The starting design is a nanobody that sits against a mostly helical patch of a DMP19 family protein from Herbaspirillum. All structures and binding changes described here come from a computational model, not from experiments.

Target sequence: MSDVERQYWAVGCLSGEVYNGGFDQYFYNSSGATYSAAVDGLKAMGATTSLLLLQQAKQMIFGFADVPEETRARRSIQMSVESDALQQRLDELDKQFWKDPDNLAMRSEKFAISHGLVRAE

Starting nanobody: QVQLQESGGGLVQAGGSLRLSCAVSGIIVSRNLMYWYRQAPGKQRELVAIILENGATTYADSAKGRFTISRDNTKNTVYLQMDNLKPEDTAVYYCNAFSGGKEYWGQGTQVTVSS

Backbone model:
């Protein structure tokens, strides 16, 4: 899978999980392994606000450390840092993401078409 | 241990400027999400500005175009430059750090903007 294919897929995984259960769910599920590719994809799509929301959520949970690739490792950290304060902050990020400030579906579709991942209609 | 100490608040006339400082010890500002919040009398505490570890910034709508968050990693200090101040900016301003599930607050500095 090419870098652009990984980025497109990762942004789709991010969007799906955050709309379904928020940033906490994104990292808690297997999709959390796509974090680095999602960051690169959001940059490439110019989705600056969505990128800042994702990076805030990552730093709130994992701090300065890298996001672990293994789902058990991410879940262990998430359980160890869980608090009402963290949940309130993640909820605020979720609400901002749900407002779709970058029109992410359109940016993702344009990215896919411009790189030949899907056919233009 | 961890201390966030705000300074630079005071009384200023509408249209004026203030620069707030948050001197930080016990944690590294470039390894934390650093925030400015404010709380006016009778209101909920509200976000003003954020600076991320990579230096990216974001602002509440009420602050955009007038306020600038910045930091000096050498001094381990975060700043809030406030320009074109309005009476509705009157509040206690708080420095906040959050990272890896850990949260720290300063004691706050009063900003009063007279009409």
């Amino acid at each position: 899978m090419s870098d652009v294919e990984r980025q497109y897929w990762a942004v789709g995984c991010l969007s799906g999980e955050v709309y379904n259960g928020g940033f906490d769910q994104y990292f808690y599920n297997s999709s959390g392994a796509t974090y680095s590719a999602a960051v690169d994809g959001l940059k490439a799509m110019g989705a600056t606000t969505s990128l800042l929301l994702l990076q805030q959520a990552k730093q709130m949970i994992f701090g300065f450390a890298d996001v672990p690739e293994e789902t058990r490792a991410r879940r262990s950290i998430q359980m160890s840092v869980e608090s009402d304060a963290l949940q309130q902050r993640l909820d605020e990020l979720d609400k901002q993401f749900w407002k779709d400030p970058d029109n992410l579906a359109m940016r993702s579709e344009k990215f896919a078409i411009s790189h030949g991942l899907v056919r233009a209609e | 241990q961890v201390q966030l100490q705000e300074s630079g608040g005071g009384l200023v006339q509408a249209g004026g400027s203030l620069r707030l400082s948050c001197a930080v010890s016990g944690i590294i500002v470039s390894r934390n999400l650093m925030y400015w919040y404010r709380q006016a009398p009778g209101k909920q505490r509200e976000l003003v500005a954020i600076i991320l570890e990579n230096g990216a910034t974001t602002y509440a709508d009420s602050a955009k175009g007038r306020f600038t968050i910045s930091r000096d990693n050498t001094k381990n200090t975060v700043y809030l430059q406030m320009d074109n101040l309005k009476p509705e900016d009157t509040a206690v301003y708080y420095c906040n750090a959050f990272s890896g599930g850990k949260e720290y607050w300063g004691q706050g500095t009063q900003v009063t903007v007279s009409s």

Numbering runs sequentially along each chain, with no antibody scheme. In the binder's CDR1, Leu33 rests on target Gln56, Gln59 and Met60, while Arg31 reaches target Gln59 and Phe64. In CDR2, binder Leu52 lies against the target's own Leu52, Gln55 and Gln56. CDR3 supplies the ring of Phe98 and backbone hydrogen bonds from Gly100 and Gly101. Binder Tyr35, Asn96, Phe98 and Glu103 all converge on target Arg89.

Each round makes substitutions in the best binder so far, called the template.

## Round 1: Position 103

What does lysine in place of Glu103 do?

Prediction: It is strongly deleterious. The glutamate forms a salt bridge with target Arg89, whereas the variant has no reliable binding pose. Putting a positive charge beside arginine probably turns attraction into repulsion.

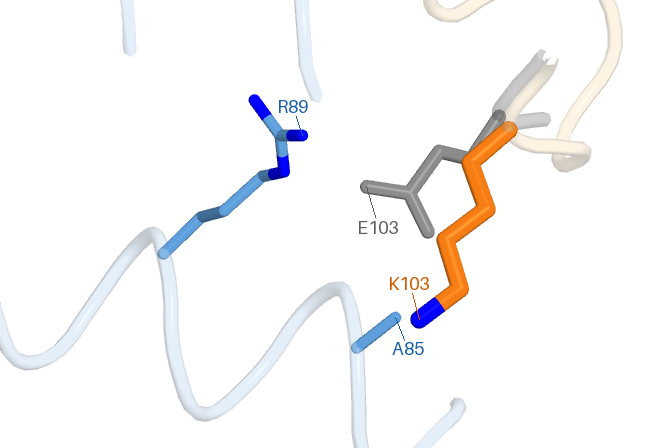
Lysine (orange) in place of Glu103 (gray), overlaid on the earlier pose near target Ala85 and Arg89 (blue). The close-ups each come from a single predicted structure, whose polar contacts are dashed; the description keeps to bonds found in a majority of the models.

## Round 2: Positions 53, 56 and 98

How about glycine in place of Glu53, leucine in place of Ala56 and tyrosine in place of Phe98?

Prediction: The combination is strongly deleterious. In the template, Glu53 rests on target Gln59, Ala56 grazes target Leu52, and Phe98 nestles among target Met60, Ala85, Leu86 and Arg89. A hydroxyl may suit that largely nonpolar spot poorly, but the variant's placement is uncertain and any of the three could be responsible.

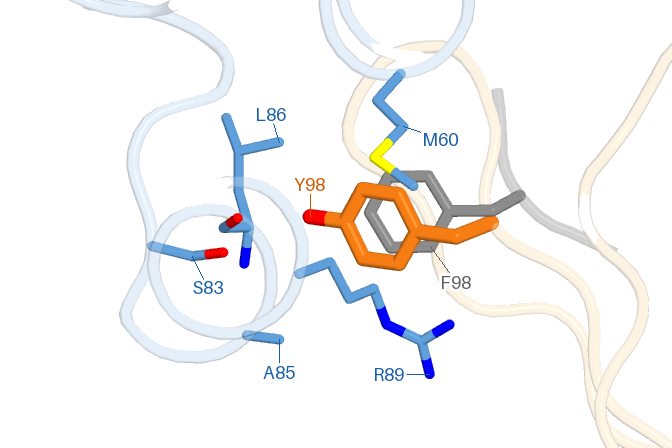
Tyrosine in place of Phe98, with target Met60, Ala85, Leu86 and Arg89.

## Round 3: Positions 53 and 99

What follows from leucine in place of Glu53 and asparagine in place of Ser99?

Prediction: Together they are strongly deleterious. Leucine keeps the glutamate's contact with target Gln59, and asparagine trades the serine's glancing contacts for a hydrogen bond to that same residue. These contacts do not explain the loss.

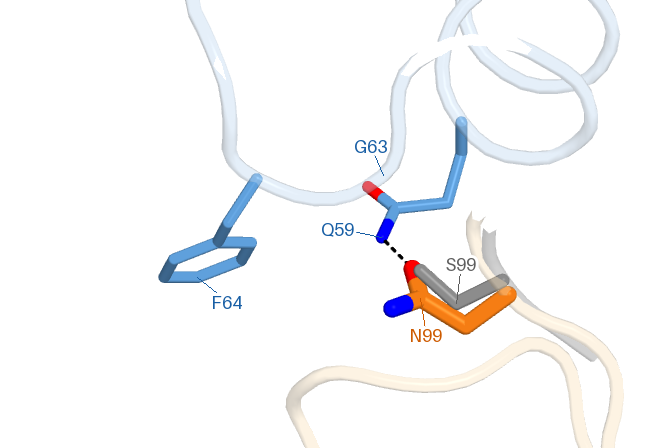
Asparagine in place of Ser99, near target Gln59, Gly63 and Phe64.

## Round 4: Position 99

What about glycine in place of Ser99?

Prediction: This is beneficial, and the variant becomes the template. Serine brushes target Gln59, Met60, Gly63 and Phe64, and glycine brushes all but the last. Binder Arg31 loses its backbone hydrogen bond to target Gln59, and binder Leu52 its packing against target Leu52. Contacts do not account for the gain; glycine may let CDR3 bend more comfortably.

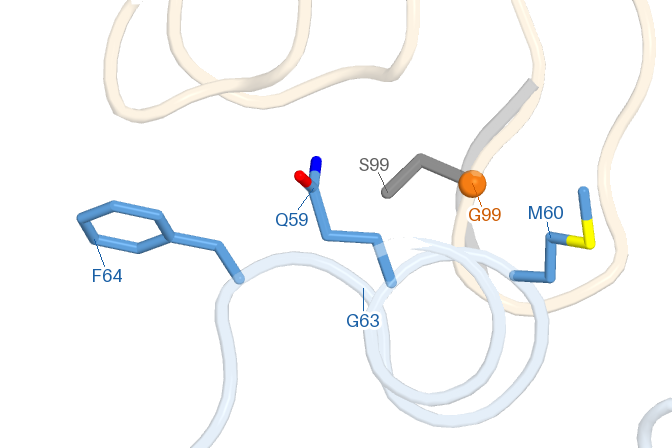
Glycine in place of Ser99, beside target Gln59, Met60, Gly63 and Phe64.

## Round 5: Positions 32, 100 and 103

How does the binder fare with serine in place of Asn32, isoleucine in place of Gly100 and tyrosine in place of Glu103?

Prediction: The effect is strongly deleterious, leaving no dependable pose. In the template, Asn32 grazes target Gln59 and Gly100 bonds backbone to backbone with target Gln59 and Met60. Isoleucine could crowd that close approach, and tyrosine cannot reproduce Glu103's salt bridge to target Arg89.

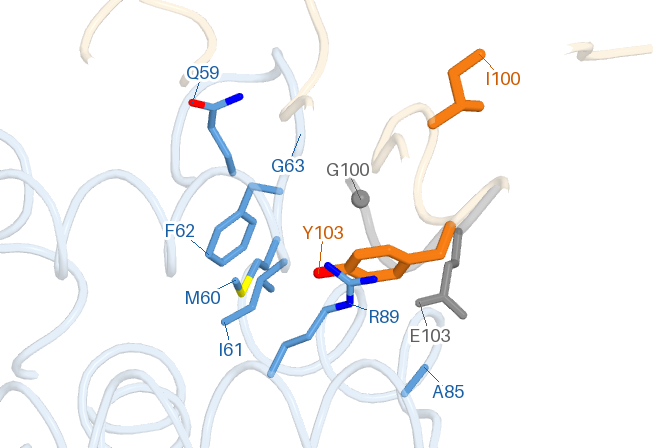
Tyrosine in place of Glu103 and isoleucine in place of Gly100, overlaid on the earlier pose near target Gln59, Met60 and Arg89.

## Round 6: Position 100

What does alanine in place of Gly100 do?

Prediction: It is neutral, so the template keeps glycine. Alanine makes the same hydrogen bonds to target Gln59 and Met60. These use only backbone atoms, and there is apparently room for a methyl group.

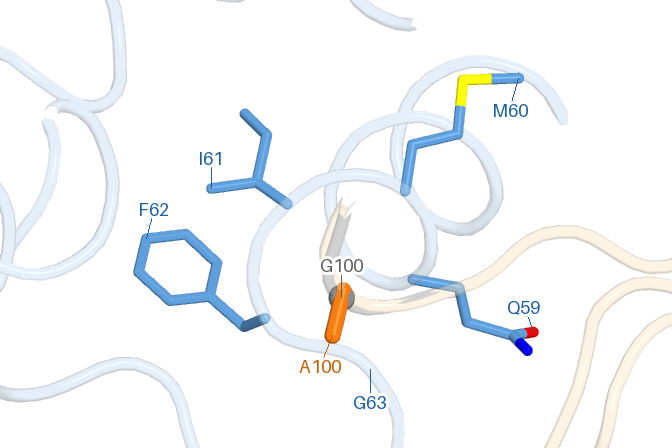
Alanine in place of Gly100, along target Gln59 through Gly63.

## Round 7: Position 52

How does tyrosine in place of binder Leu52 fare?

Prediction: The substitution is strongly deleterious. Leucine lies against target Gln55 and Gln56; tyrosine meets target Leu52 and Gln56, hydrogen bonding to the latter. Binder Tyr35 also gains a bond to target Gln56, Glu53 swaps its backbone bond to target Gln59 for another hydrogen bond there, and Asn54 loses its bond to target Gln55. The larger ring may disturb the fit more than the new bonds repay.

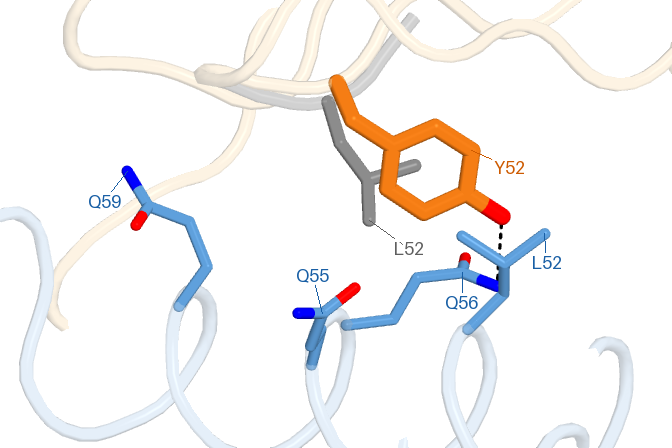
Tyrosine in place of binder Leu52, with target Leu52, Gln55, Gln56 and Gln59.

## Round 8: Positions 53, 101 and 103

What comes of aspartate in place of Glu53, arginine in place of Gly101 and tryptophan in place of Glu103?

Prediction: This set is strongly deleterious, and the binder cannot be placed with confidence. In the current template, Glu53 and Glu103 form salt bridges with target Lys58 and Arg89 respectively, while Gly101 bonds to the backbone of target Met60. Added bulk and lost charge pairing in CDR3 are plausible causes.

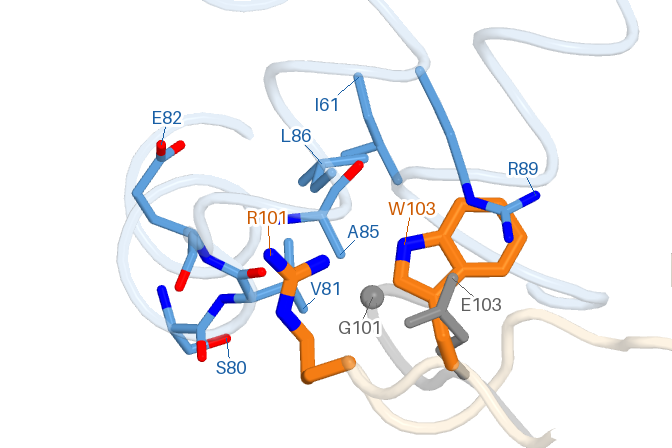
Arginine in place of Gly101 and tryptophan in place of Glu103, overlaid on the earlier pose near target Ile61, Val81, Ala85 and Arg89.

## Round 9: Positions 53 and 58

How about aspartate in place of Glu53 with valine in place of Thr58?

Prediction: The pair is beneficial, and both enter the template. The shorter aspartate retains packing and a backbone hydrogen bond with target Gln59, but gives up target Phe64 and the salt bridge to target Lys58. Where threonine skims target Gln56, valine settles against target Leu52. That hydrophobic contact may help, though neither substitution is tested alone.

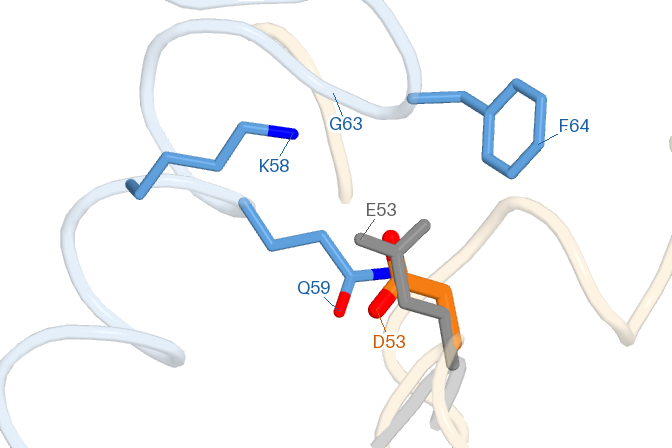
Aspartate in place of Glu53, near target Lys58, Gln59 and Phe64.

## Round 10: Position 32

What happens with histidine in place of Asn32?

Prediction: The result is neutral, and the template stands. Asparagine has a backbone hydrogen bond to target Gln59, while histidine makes no lasting contact. Target Gln59 instead gains packing from binder Leu52 and a hydrogen bond from binder Asp53, which may compensate.

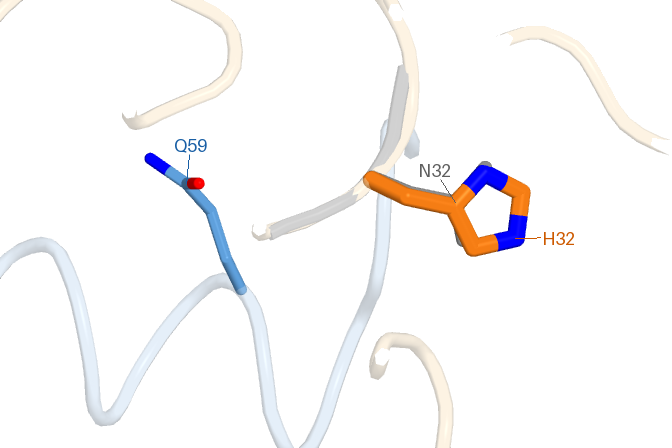
Histidine in place of Asn32, with target Gln59.

## Round 11: Positions 32, 56 and 57

What about tyrosine in place of Asn32, glycine in place of Ala56 and isoleucine in place of Thr57?

Prediction: The trio is beneficial and is carried forward. Tyrosine preserves the backbone hydrogen bond to target Gln59, and binder positions 56 and 57 still only graze target Leu52. The contacts reveal neither why the design improves nor which substitution matters.

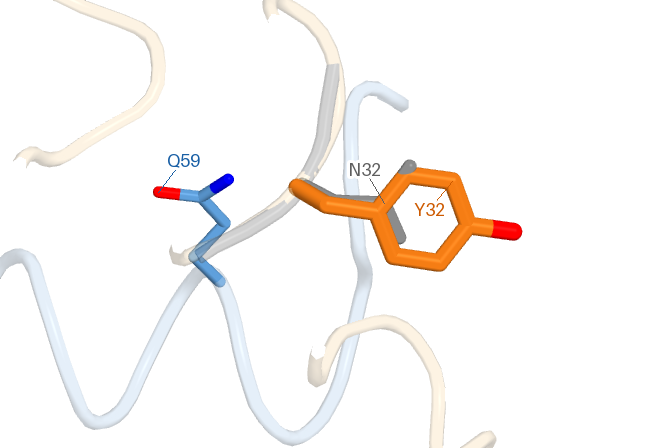
Tyrosine in place of Asn32, with target Gln59.

## Round 12: Positions 33 and 99

What do proline in place of Leu33 and lysine in place of Gly99 do?

Prediction: They are strongly deleterious, with no convincing pose. Leu33 normally covers target Gln56, Gln59 and Met60, and Gly99 lightly touches the latter two and target Gly63. Proline may distort the backbone and sacrifice packing, while lysine may be too long for the space.

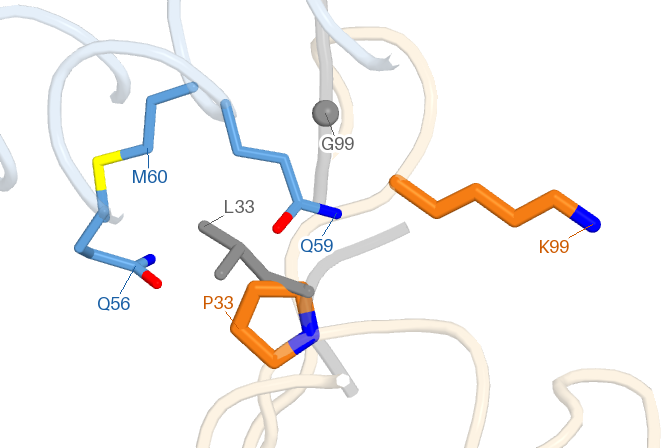
Proline in place of Leu33 and lysine in place of Gly99, near target Gln56, Gln59 and Met60.

## Round 13: Positions 52, 58 and 101

How does the binder respond to arginine in place of Leu52, isoleucine in place of Val58 and lysine in place of Gly101?

Prediction: The outcome is strongly deleterious, and the pose becomes uncertain. The template's Leu52 and Val58 both lean on target Leu52, while Gly101 bonds to the backbone of target Met60. Long, charged side chains may suit neither the hydrophobic patch nor the tight backbone pairing.

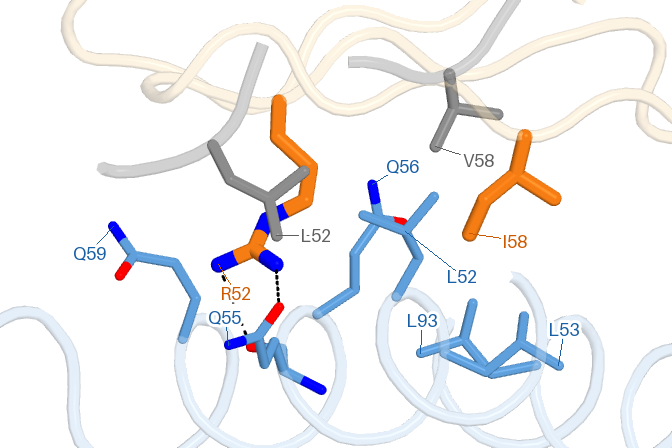
Arginine in place of binder Leu52 and isoleucine in place of Val58, with target Leu52, Gln55 and Gln56.

## Round 14: Position 35

What is the effect of tryptophan in place of Tyr35?

Prediction: It is deleterious. Tyrosine both lies against target Arg89 and hydrogen bonds to it. Tryptophan keeps the packing and reaches target Met60, but loses the bond. Although binder Tyr37 picks up a bond to target Arg89, the original hydroxyl and smaller ring seem to fit better.

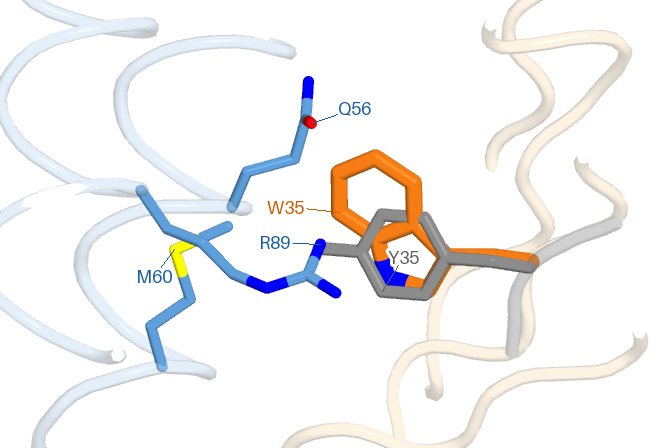
Tryptophan in place of Tyr35, beside target Gln56, Met60 and Arg89.

## Round 15: Position 98

How does leucine in place of Phe98 fare?

Prediction: The exchange is neutral, and phenylalanine stays. Leucine holds on to target Met60 and Arg89 but no longer packs against target Ala85 and Leu86. This suggests that hydrophobic contact with the first pair matters more than having a ring.

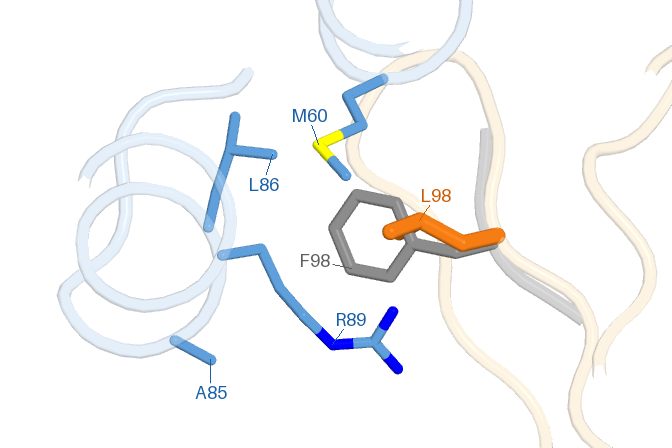
Leucine in place of Phe98, among target Met60, Ala85, Leu86 and Arg89.

## Round 16: Positions 30 and 52

What follows from leucine in place of Ser30 and alanine in place of binder Leu52?

Prediction: Together these are strongly deleterious. Position 30 merely shifts a faint contact from target Phe64 to Gln59. Alanine abandons the leucine's packing against target Leu52, Gln55 and Gln56 and just brushes target Gln59, making it the likelier cause.

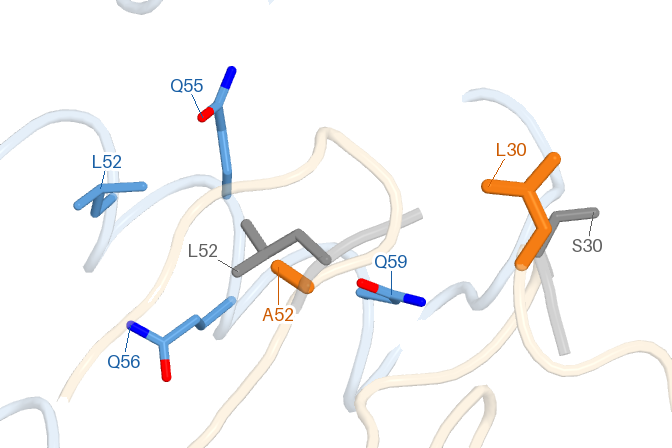
Alanine in place of binder Leu52 and leucine in place of Ser30, with target Leu52, Gln55, Gln56 and Gln59.

## Round 17: Positions 33, 96 and 101

What about phenylalanine in place of Leu33, arginine in place of Asn96 and serine in place of Gly101?

Prediction: The combination is strongly deleterious and yields no trustworthy pose. Asn96 hydrogen bonds to target Arg89, which another arginine would probably repel. The other substitutions add bulk where Leu33 and Gly101 meet target Met60, so crowding could contribute.

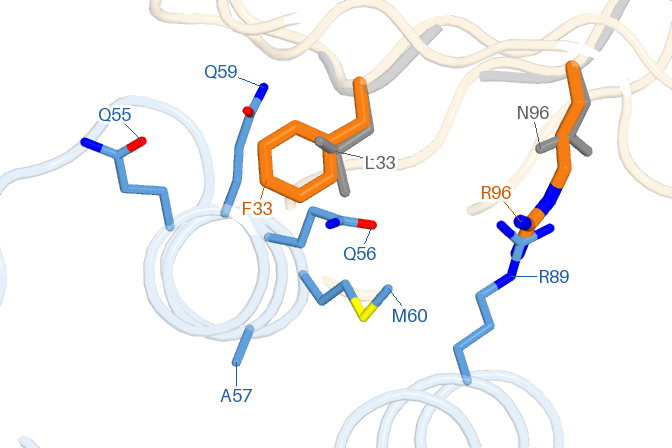
Phenylalanine in place of Leu33 and arginine in place of Asn96, overlaid on the earlier pose near target Gln56, Met60 and Arg89.

## Round 18: Positions 33 and 56

What happens with asparagine in place of Leu33 and phenylalanine in place of Gly56?

Prediction: The pair is strongly deleterious. Phenylalanine makes fuller contact with target Leu52 than glycine does, but polar asparagine keeps only target Gln59 from the leucine's footprint. Binder Tyr32 and Tyr35 lose their hydrogen bonds to target Gln59 and Arg89, and binder Leu52 slips off target Gln55. Packing at the edge apparently cannot offset a loosened centre.

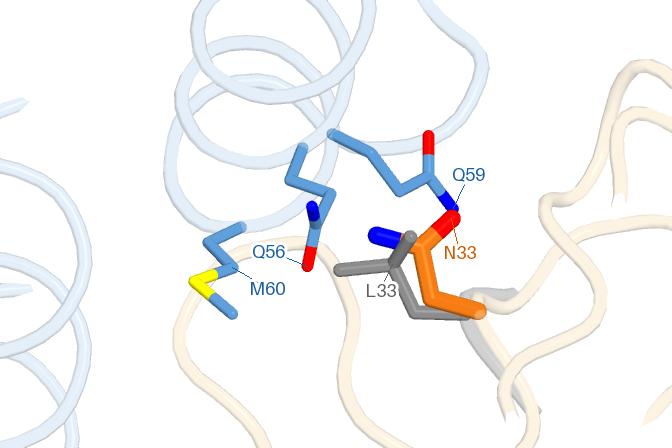
Asparagine in place of Leu33, near target Gln56, Gln59 and Met60.

## Round 19: Positions 33 and 96

How about serine in place of Leu33 with threonine in place of Asn96?

Prediction: The effect is strongly deleterious. Serine reduces the leucine's broad contact to a light touch on target Gln59, and threonine loses the hydrogen bond to target Arg89. Binder Tyr37 gains a bond to that arginine, but Tyr35 lets go of it, and Tyr32 loses its backbone bond to target Gln59. The shorter side chains probably leave the centre underfilled.

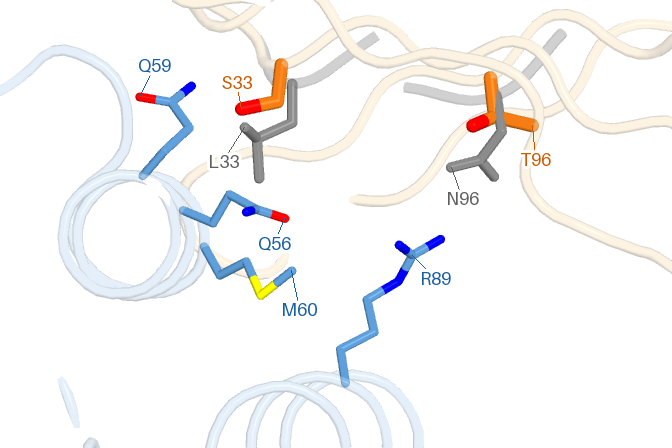
Serine in place of Leu33 and threonine in place of Asn96, with target Gln56, Gln59, Met60 and Arg89.

## What this target wants

The best design is the template from round 11, predicted to be far better than the start. It carries Gly99 from round 4, Asp53 and Val58 from round 9, and Tyr32, Gly56 and Ile57 from round 11.

Final nanobody: QVQLQESGGGLVQAGGSLRLSCAVSGIIVSRYLMYWYRQAPGKQRELVAIILDNGGIVYADSAKGRFTISRDNTKNTVYLQMDNLKPEDTAVYYCNAFGGGKEYWGQGTQVTVSS

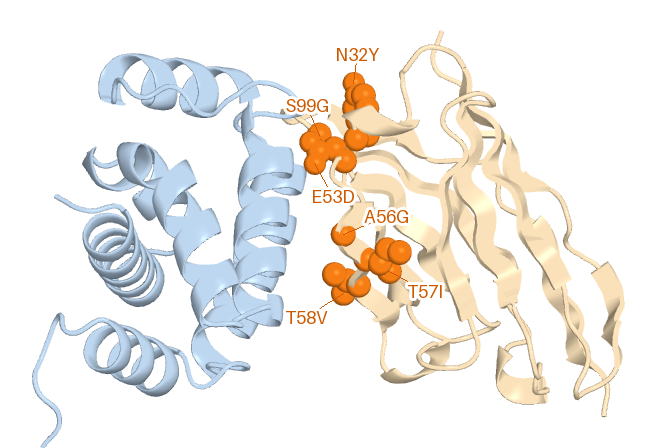
The final complex, with the target pale blue, the binder pale orange and the side chains that differ from the start as orange spheres.

The predictions favor medium-sized hydrophobic side chains along the target helix from Leu52 to Met60: leucine at binder positions 33 and 52, and possibly valine at 58. Tyrosine at 52 is costly by itself. Every variant lacking Leu33 also fares poorly, though each carries other substitutions.

Around target Arg89, they favor a binder with a negative charge at 103, hydrogen-bonding Tyr35 and Asn96, and a hydrophobic residue at 98, either phenylalanine or leucine. Beside target Gln59 and Met60, they favor small CDR3 residues that let the backbones meet: glycine at 99, glycine or alanine at 100, and probably glycine at 101, which is never varied alone.

The predictions argue against positive charge near target Arg89, bulk in the binder's glycine stretch, and trading central packing or established hydrogen bonds for new contacts elsewhere.